# Fitting a nanobody to an acidic patch on an A/B barrel protein

How do you grip a surface where carboxylates sit right beside greasy side chains? Acidic groups need polar partners when they give up their water, while their nonpolar neighbors are best covered by other nonpolar groups. That is the problem posed by this largely helical site on a stress-response A/B barrel domain-containing protein from Bacteroides reticulotermitis.

Target sequence: MYRHIFNGVVKEGISEETIEARLDALQVLKTLPQAKSVTIGRNLQWYTPQEVLIVIADFKNKSDWEAFVTSAEHTALDEVASEVFDLEKSCGYQIEY

Starting nanobody: QVQLVESGGGLAQAGGSLRLSCAASGRPLSDLAMAWFRQPPGKEREFVAAGSKLGTITYYADSVKGRFTISRDNAKNTVYLQMNSLKPEDTAVYYCAATFGQGTSSSDKYLYWGQGTQVTVSS

The two are predicted to dock like this:
Amino acid sequence: MYRHIFNGVVKEGISEETIEARLDALQVLKTLPQAKSVTIGRNLQWYTPQEVLIVIADFKNKSDWEAFVTSAEHTALDEVASEVFDLEKSCGYQIEY
Amino acid sequence: QVQLVESGGGLAQAGGSLRLSCAASGRPLSDLAMAWFRQPPGKEREFVAAGSKLGTITYYADSVKGRFTISRDNAKNTVYLQMNSLKPEDTAVYYCAATFGQGTSSSDKYLYWGQGTQVTVSS
Repeated sequence: MYRHIFNGVVKEGISEETIEARLDALQVLKTLPQAKSVTIGRNLQWYTPQEVLIVIADFKNKSDWEAFVTSAEHTALDEVASEVFDLEKSCGYQIEY
Repeated sequence: QVQLVESGGGLAQAGGSLRLSCAASGRPLSDLAMAWFRQPPGKEREFVAAGSKLGTITYYADSVKGRFTISRDNAKNTVYLQMNSLKPEDTAVYYCAATFGQGTSSSDKYLYWGQGTQVTVSS
């Protein structure tokens, strides 16, 4: 199993309304059949006081991960990501478990 | 697996123009955010330009804004860097880079790299 973790660090000055709208827009990723599961949430800041939107997606193999990140739905989100996310501080990691 | 091959480098005079090409293979270019970096002689590699997967968002280093243009032709699976009003300080090895993620100015965000093409601008 492979787990992809995206940490989208929100830019300074982004309104609460815009953050919540982006969190809602990210839910489209749950409809993608390539992922075995998709979890999307807002960092509760219990440990690190930073505004981060988090996507966790699980895959059977790398090919399914590639299909997920290159999907039309994911690509549309990529094209507007910099409106809300600080792309320099944002990151994506993959683990095998 | 993505392979990137740069071409179009060479000698230019100050005030002149060059067009760099980066041919991608292994995946459709529409899967990838693309960037150009350069390494001047004796200096660290630095950001030049980036374009999103669909080309709707572009970014430029301040030193090249208004002079350089990144573009793509997905049918030819090729990314371009049009370099106008060239200066001696544009002398560098130019690298094409790609990622499945979003294009940024940070080189550590890019998974795939070309071999580089030399650009030399004489005064």

Residues are numbered sequentially along each chain, not by an antibody scheme. Every structure and outcome here is a computational prediction, and none comes from an assay.

The starting nanobody uses all three of its binding loops. CDR1 reaches the target's Glu66 and Thr70, CDR2 gathers around its Glu79, and CDR3 stretches from its Trp65 to the loop carrying Leu87 and Glu88. Each variant is made from the best design so far, called the current lead, and compared with it.

Variant 1. The R27W and F100S variant is predicted to bind far less tightly than the current lead, the starting nanobody. No reliable pose emerges. In the lead, binder Arg27 forms a salt bridge with target Glu66, and binder Phe100 covers target Trp65, Val69 and Thr70. The edits remove both a charge and a large nonpolar surface, and either loss could matter.

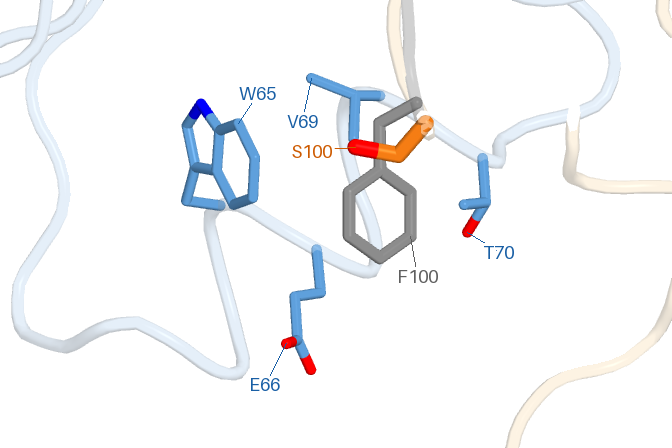
F100S, laid onto the earlier design's pose near target Trp65, Glu66, Val69 and Thr70, with the old side chain gray, the new one orange and target residues blue. Dashes in these pictures mark polar contacts in a single prediction; the text goes by what most predictions agree on, which may be fewer bonds.

Variant 2. In this binder, G101I with Q102R is predicted to reduce binding sharply, and the pose becomes uncertain. Binder Gln102 had hydrogen-bonded to target Asp78 and rested against Ala81 and Leu87, nonpolar company for an arginine. Binder Gly101 had no steady contact, but isoleucine could restrict the loop's shape.

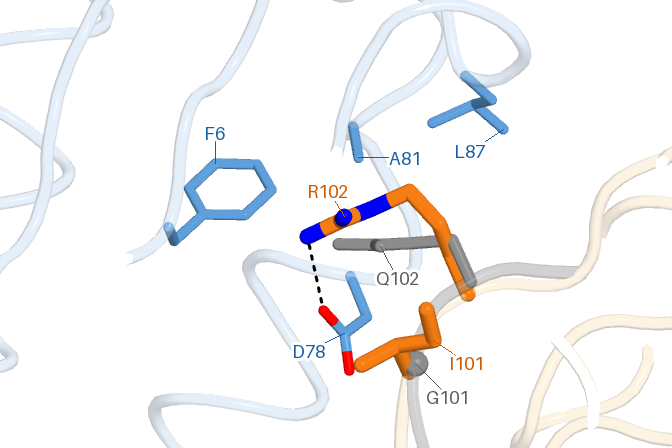
Q102R and G101I, with target Phe6, Asp78, Ala81 and Leu87.

Variant 3. With T104S, the binder is expected to bind about as tightly, so the lead stays. Serine keeps threonine's contact with target Leu87 and adds one with Glu88, while binder Ser106 loses its hydrogen bond to that glutamate. Threonine's methyl group seems dispensable here.

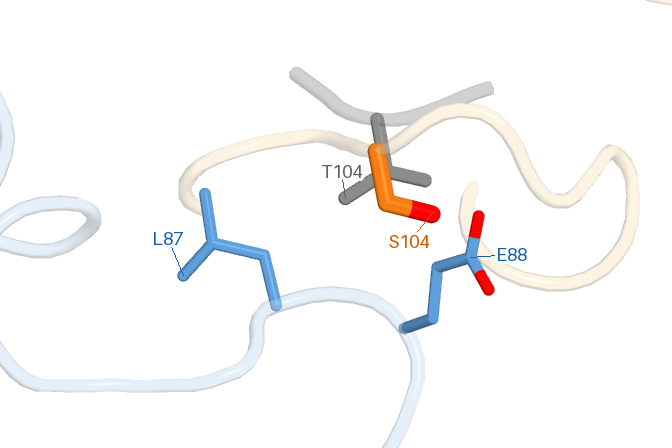
T104S beside target Leu87 and Glu88.

Variant 4. The R27Q and L54K variant is predicted to bind much more weakly, with no dependable pose. Glutamine cannot reproduce the salt bridge to target Glu66, and lysine replaces a leucine that lay against target Thr75 and Glu79. Adding a positive charge near Glu79 evidently does not rescue the pair.

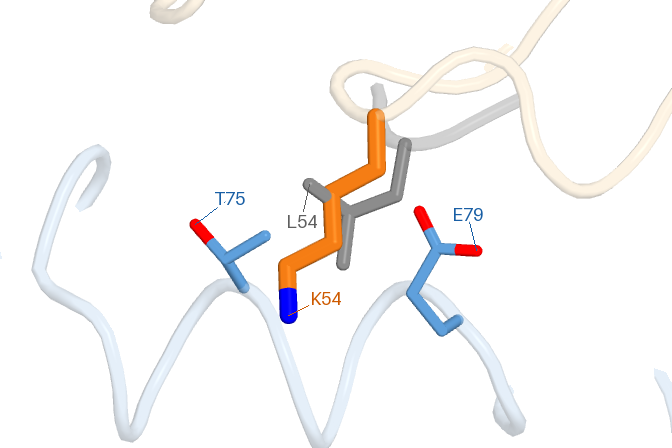
L54K beside target Thr75 and Glu79.

Variant 5. Together, L54T and T104V are predicted to reduce binding. Binder Thr54 hydrogen-bonds to target Glu79 through its side chain but gives up leucine's backbone bond and its reach to Thr75. Neighboring Lys53 also loses its Thr75 contact and its backbone bond to Glu79. Binder Val104 still meets target Leu87, so the loosened CDR2 is the likelier cause.

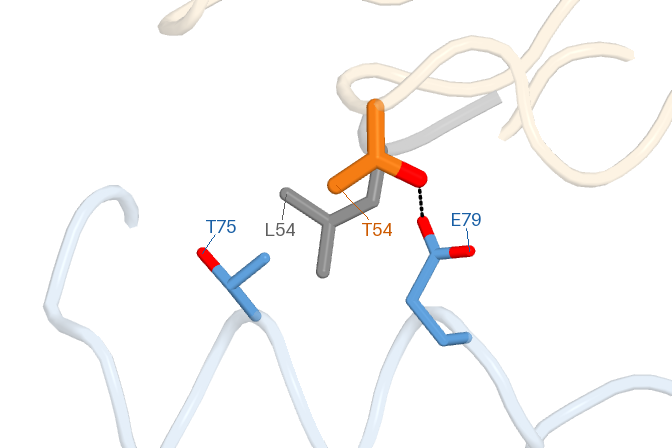
L54T beside target Thr75 and Glu79.

Variant 6. With T56V, the binder is expected to bind far less tightly, and it finds no convincing pose. Valine has nearly the shape of threonine, but a methyl replaces the hydroxyl that hydrogen-bonded to target Glu79. This lone edit suggests that the partly enclosed carboxylate depends on that polar partner.

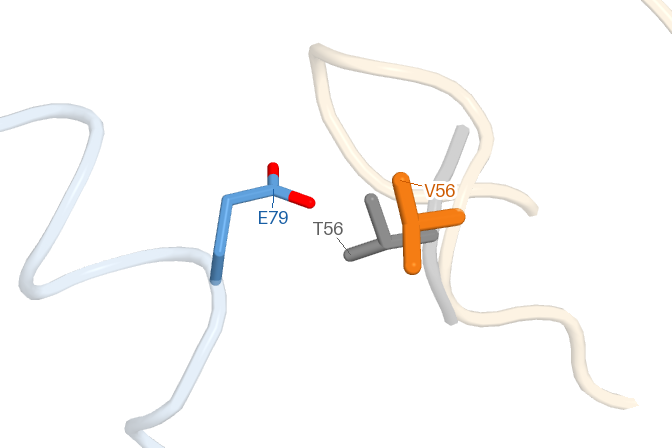
T56V, laid onto the earlier design's pose beside target Glu79.

Variant 7. The R27N and K109G variant is predicted to bind far less tightly than the current lead. Binder Asn27 trades the salt bridge to target Glu66 for a hydrogen bond, and binder Asp31 now sits close to that like charge. Gly109 loses lysine's contacts with target Glu88 and the Ser90 backbone. Removing positive charge at both ends of an acidic site plausibly explains the drop.

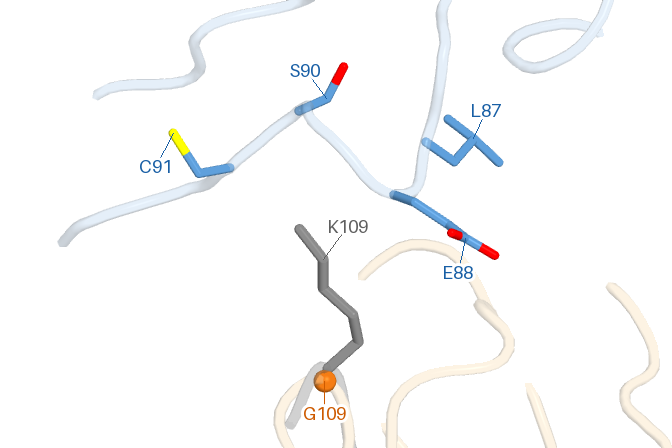
K109G with target Leu87, Glu88, Ser90 and Cys91.

Variant 8. In this binder, Y59G with S105G is predicted to weaken binding. Binder position 59 loses its hydrogen bond to target Ser82. Gly105 keeps the backbone bond to target Glu88 but lacks serine's side-chain bond. A new bond from binder Thr104 to Glu88 apparently falls short of replacing the missing hydroxyls.

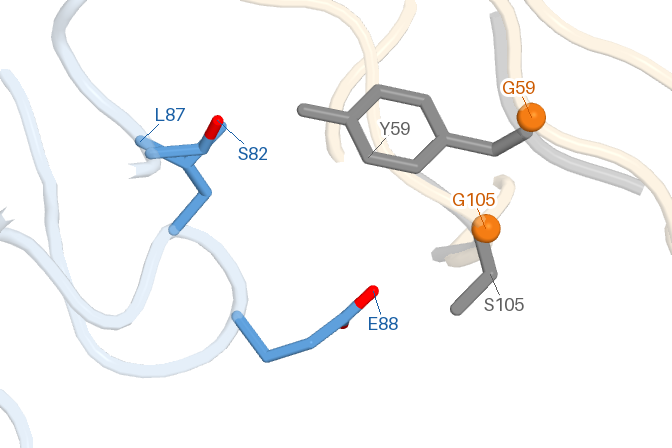
S105G and Y59G, with target Ser82, Leu87 and Glu88.

Variant 9. With K53F, the binder is expected to bind much less tightly, and its placement becomes unreliable. Binder Lys53 had lain along target Thr75, hydrogen-bonded to the Val69 backbone and formed a salt bridge with Asp78. A phenyl ring offers nonpolar surface but can make neither polar interaction, which probably accounts for the loss.

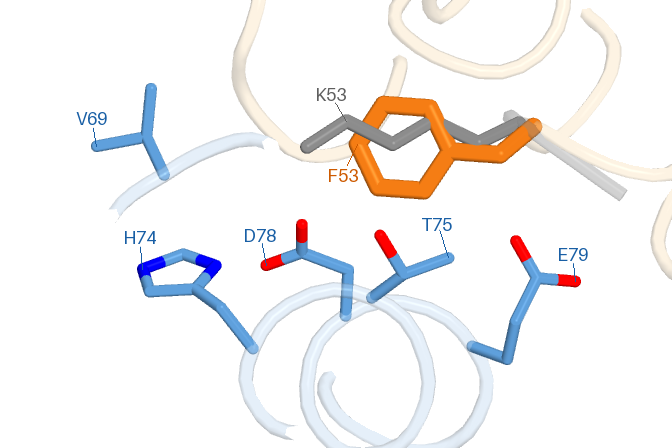
K53F, laid onto the earlier design's pose among target Val69, His74, Thr75, Asp78 and Glu79.

Variant 10. The L54F and Y59L variant is predicted to bind far more weakly, without a settled pose. Phenylalanine may be too bulky where binder Leu54 met target Thr75 and Glu79, and leucine cannot make tyrosine's hydrogen bond to target Ser82. Their effects cannot be separated.

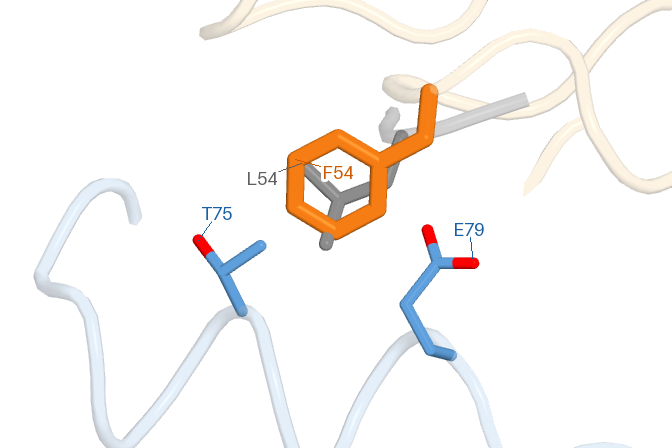
L54F beside target Thr75 and Glu79.

Variant 11. In this binder, Q102F is predicted to boost binding. The ring gives up glutamine's hydrogen bond to target Asp78, keeps the packing against Asp78, Ala81 and Leu87, and reaches Phe6. Covering this largely nonpolar pocket appears to be worth more than the polar bond. Binder Thr56 and Thr104 also settle against target Glu79 and Glu88, respectively. This variant becomes the current lead.

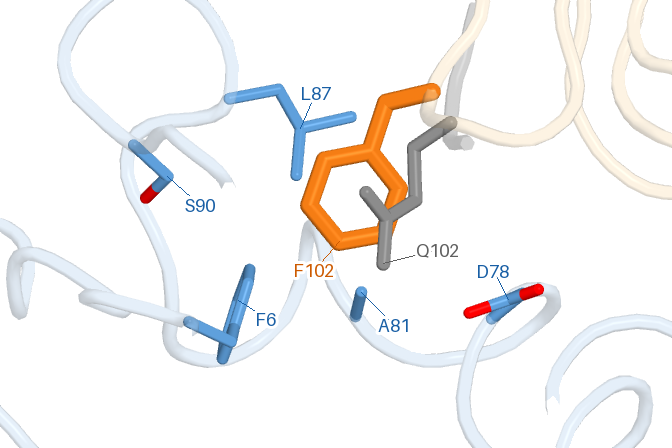
Q102F among target Phe6, Asp78, Ala81, Leu87 and Ser90.

Variant 12. With F100G and G103E, the binder is expected to bind far less tightly. Gly100 leaves target Trp65, Val69 and Thr70 without their ring, and Glu103 touches target Leu87 while bringing negative charge to an acidic site. Binder Arg27 loses its salt bridge and Lys53 lets go of target Val69 and Thr75, so the disruption spreads beyond CDR3.

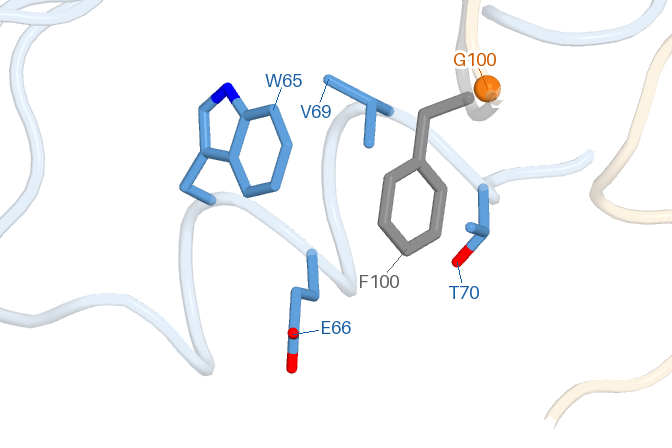
F100G with target Trp65, Glu66, Val69 and Thr70.

Variant 13. The P28T and L54G variant is predicted to bind less tightly than the current lead. Binder position 28 makes no steady contact before or after. Gly54 keeps the backbone bond to target Glu79 but loses leucine's packing against Thr75 and Glu79, the more visible explanation, although losing a proline could also relax CDR1.

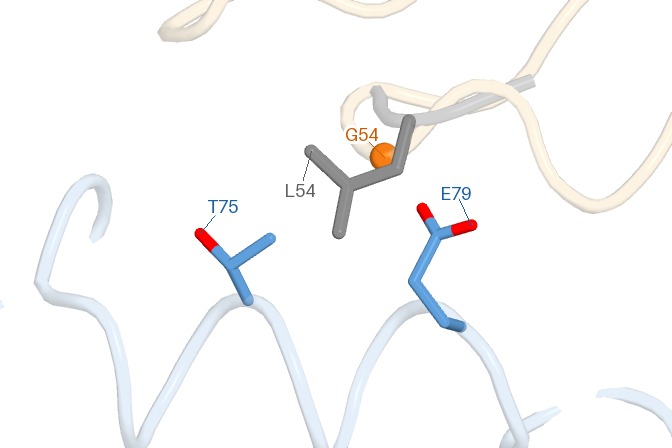
L54G beside target Thr75 and Glu79.

Variant 14. Combining G55S and I57L is predicted to leave binding about the same, and neither edit is kept. Both binder positions only graze target Glu79 before and after, with position 57 also brushing Ser82. These fringe positions seem to tolerate modest changes.

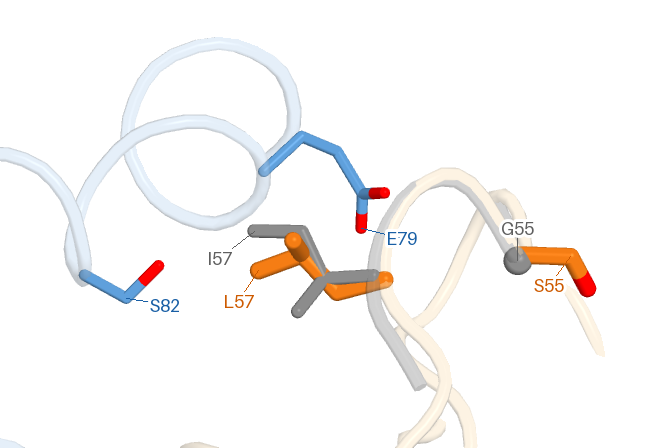
I57L and G55S, with target Glu79 and Ser82.

Variant 15. With R27W and F100I, the binder is expected to bind much less tightly. Binder Trp27 leans on target Glu66 and Thr70 but supplies no salt bridge. Ile100 holds target Trp65 and Val69 yet misses Thr70. Nonpolar contact alone seems a poor substitute for the charge and ring together.

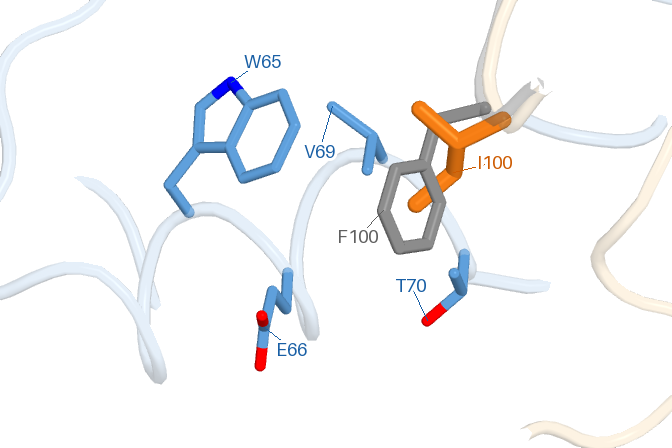
F100I with target Trp65, Glu66, Val69 and Thr70.

Variant 16. The I57T and F102R variant is predicted to bind far less tightly than the current lead. Binder Thr57 gains a hydrogen bond to the backbone of target Glu79, and Arg102 keeps the ring's contacts while adding a salt bridge to Asp78. The contacts alone do not explain the result. One possibility, consistent with variant 2, is that burying a charge beside target Phe6, Ala81 and Leu87 costs more than the bridge returns.

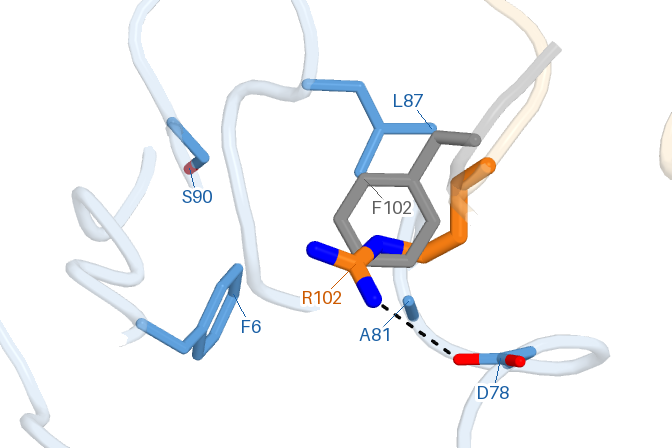
F102R among target Phe6, Asp78, Ala81, Leu87 and Ser90.

Variant 17. In this binder, L32F with F100Y is predicted to strengthen binding. Tyr100 preserves the ring's packing on target Trp65, Val69 and Thr70, and its hydroxyl adds a hydrogen bond to Glu66. Binder Phe32, like the leucine before it, has no steady target contact but might support the loops from behind. Neither edit can take sole credit, and both pass into the new current lead.

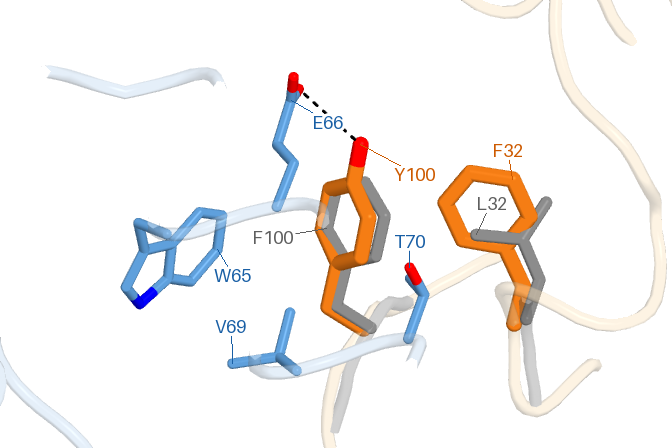
F100Y and L32F, with target Trp65, Glu66, Val69 and Thr70.

Variant 18. With G55E and Y100F, the binder is expected to bind about as tightly, leaving the lead unchanged. Binder Glu55 only skims target Glu79, as glycine did. Phe100 keeps the packing but loses the bond to target Glu66. Unless the edits offset each other, that hydroxyl contributes little, and Phe32 may have mattered in the previous gain.

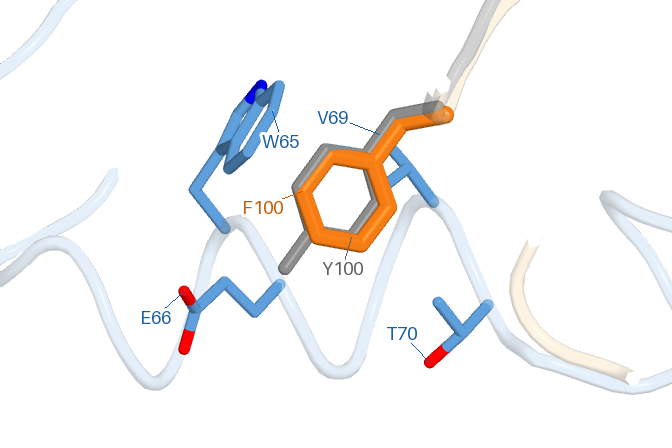
Y100F with target Trp65, Glu66, Val69 and Thr70.

Variant 19. The L54T and T104S variant is predicted to bind less tightly than the current lead. Binder Thr54 adds a side-chain hydrogen bond to target Glu79 but again misses Thr75. Ser104 now only brushes target Leu87 and Glu88, and binder Phe102 slips off Asp78. Since T104S alone was neutral on an earlier lead, losing leucine is the likelier cause.

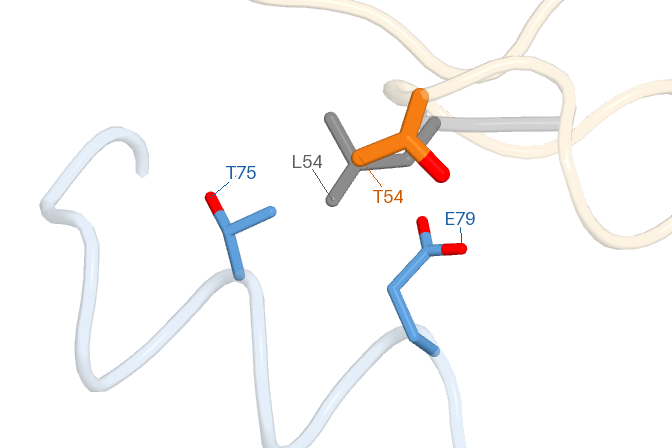
L54T beside target Thr75 and Glu79.

The best design overall is variant 17, which carries L32F, F100Y and Q102F. It has a confidently modelled interface and is predicted to bind far better than the starting nanobody.

Final sequence: QVQLVESGGGLAQAGGSLRLSCAASGRPLSDFAMAWFRQPPGKEREFVAAGSKLGTITYYADSVKGRFTISRDNAKNTVYLQMNSLKPEDTAVYYCAATYGFGTSSSDKYLYWGQGTQVTVSS

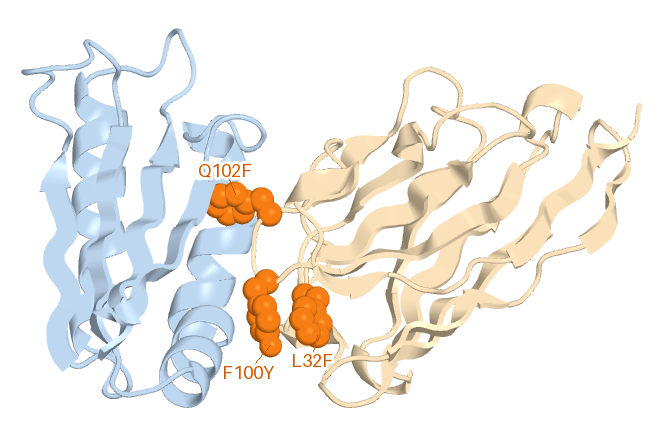
The whole final complex, with the target pale blue, the binder pale orange and side chains that differ from the start as orange spheres.

So what does this target want? The predictions favor aromatic rings over its nonpolar patches: phenylalanine at binder position 102, against target Phe6, Ala81 and Leu87, and tyrosine or phenylalanine at 100, across target Trp65, Val69 and Thr70. They also favor keeping Phe32, though it was never tested alone.

Around those rings, the predictions favor polar partners for the target's acids. The clearest cases are binder Lys53 for Asp78 and the hydroxyl of binder Thr56 for Glu79. Paired edits also support keeping binder Arg27 for Glu66, Ser105 and Lys109 near Glu88, Tyr59 for Ser82, and Leu54 against Thr75. Binder positions 55, 57 and 104 look more forgiving.

The changes to avoid, on these predictions, are arginine at 102, a non-aromatic side chain at 100, and the removal of a charge or hydroxyl from 27, 53 or 56. An extra hydrogen bond or salt bridge does not reliably pay for giving up a well-fitted nonpolar side chain.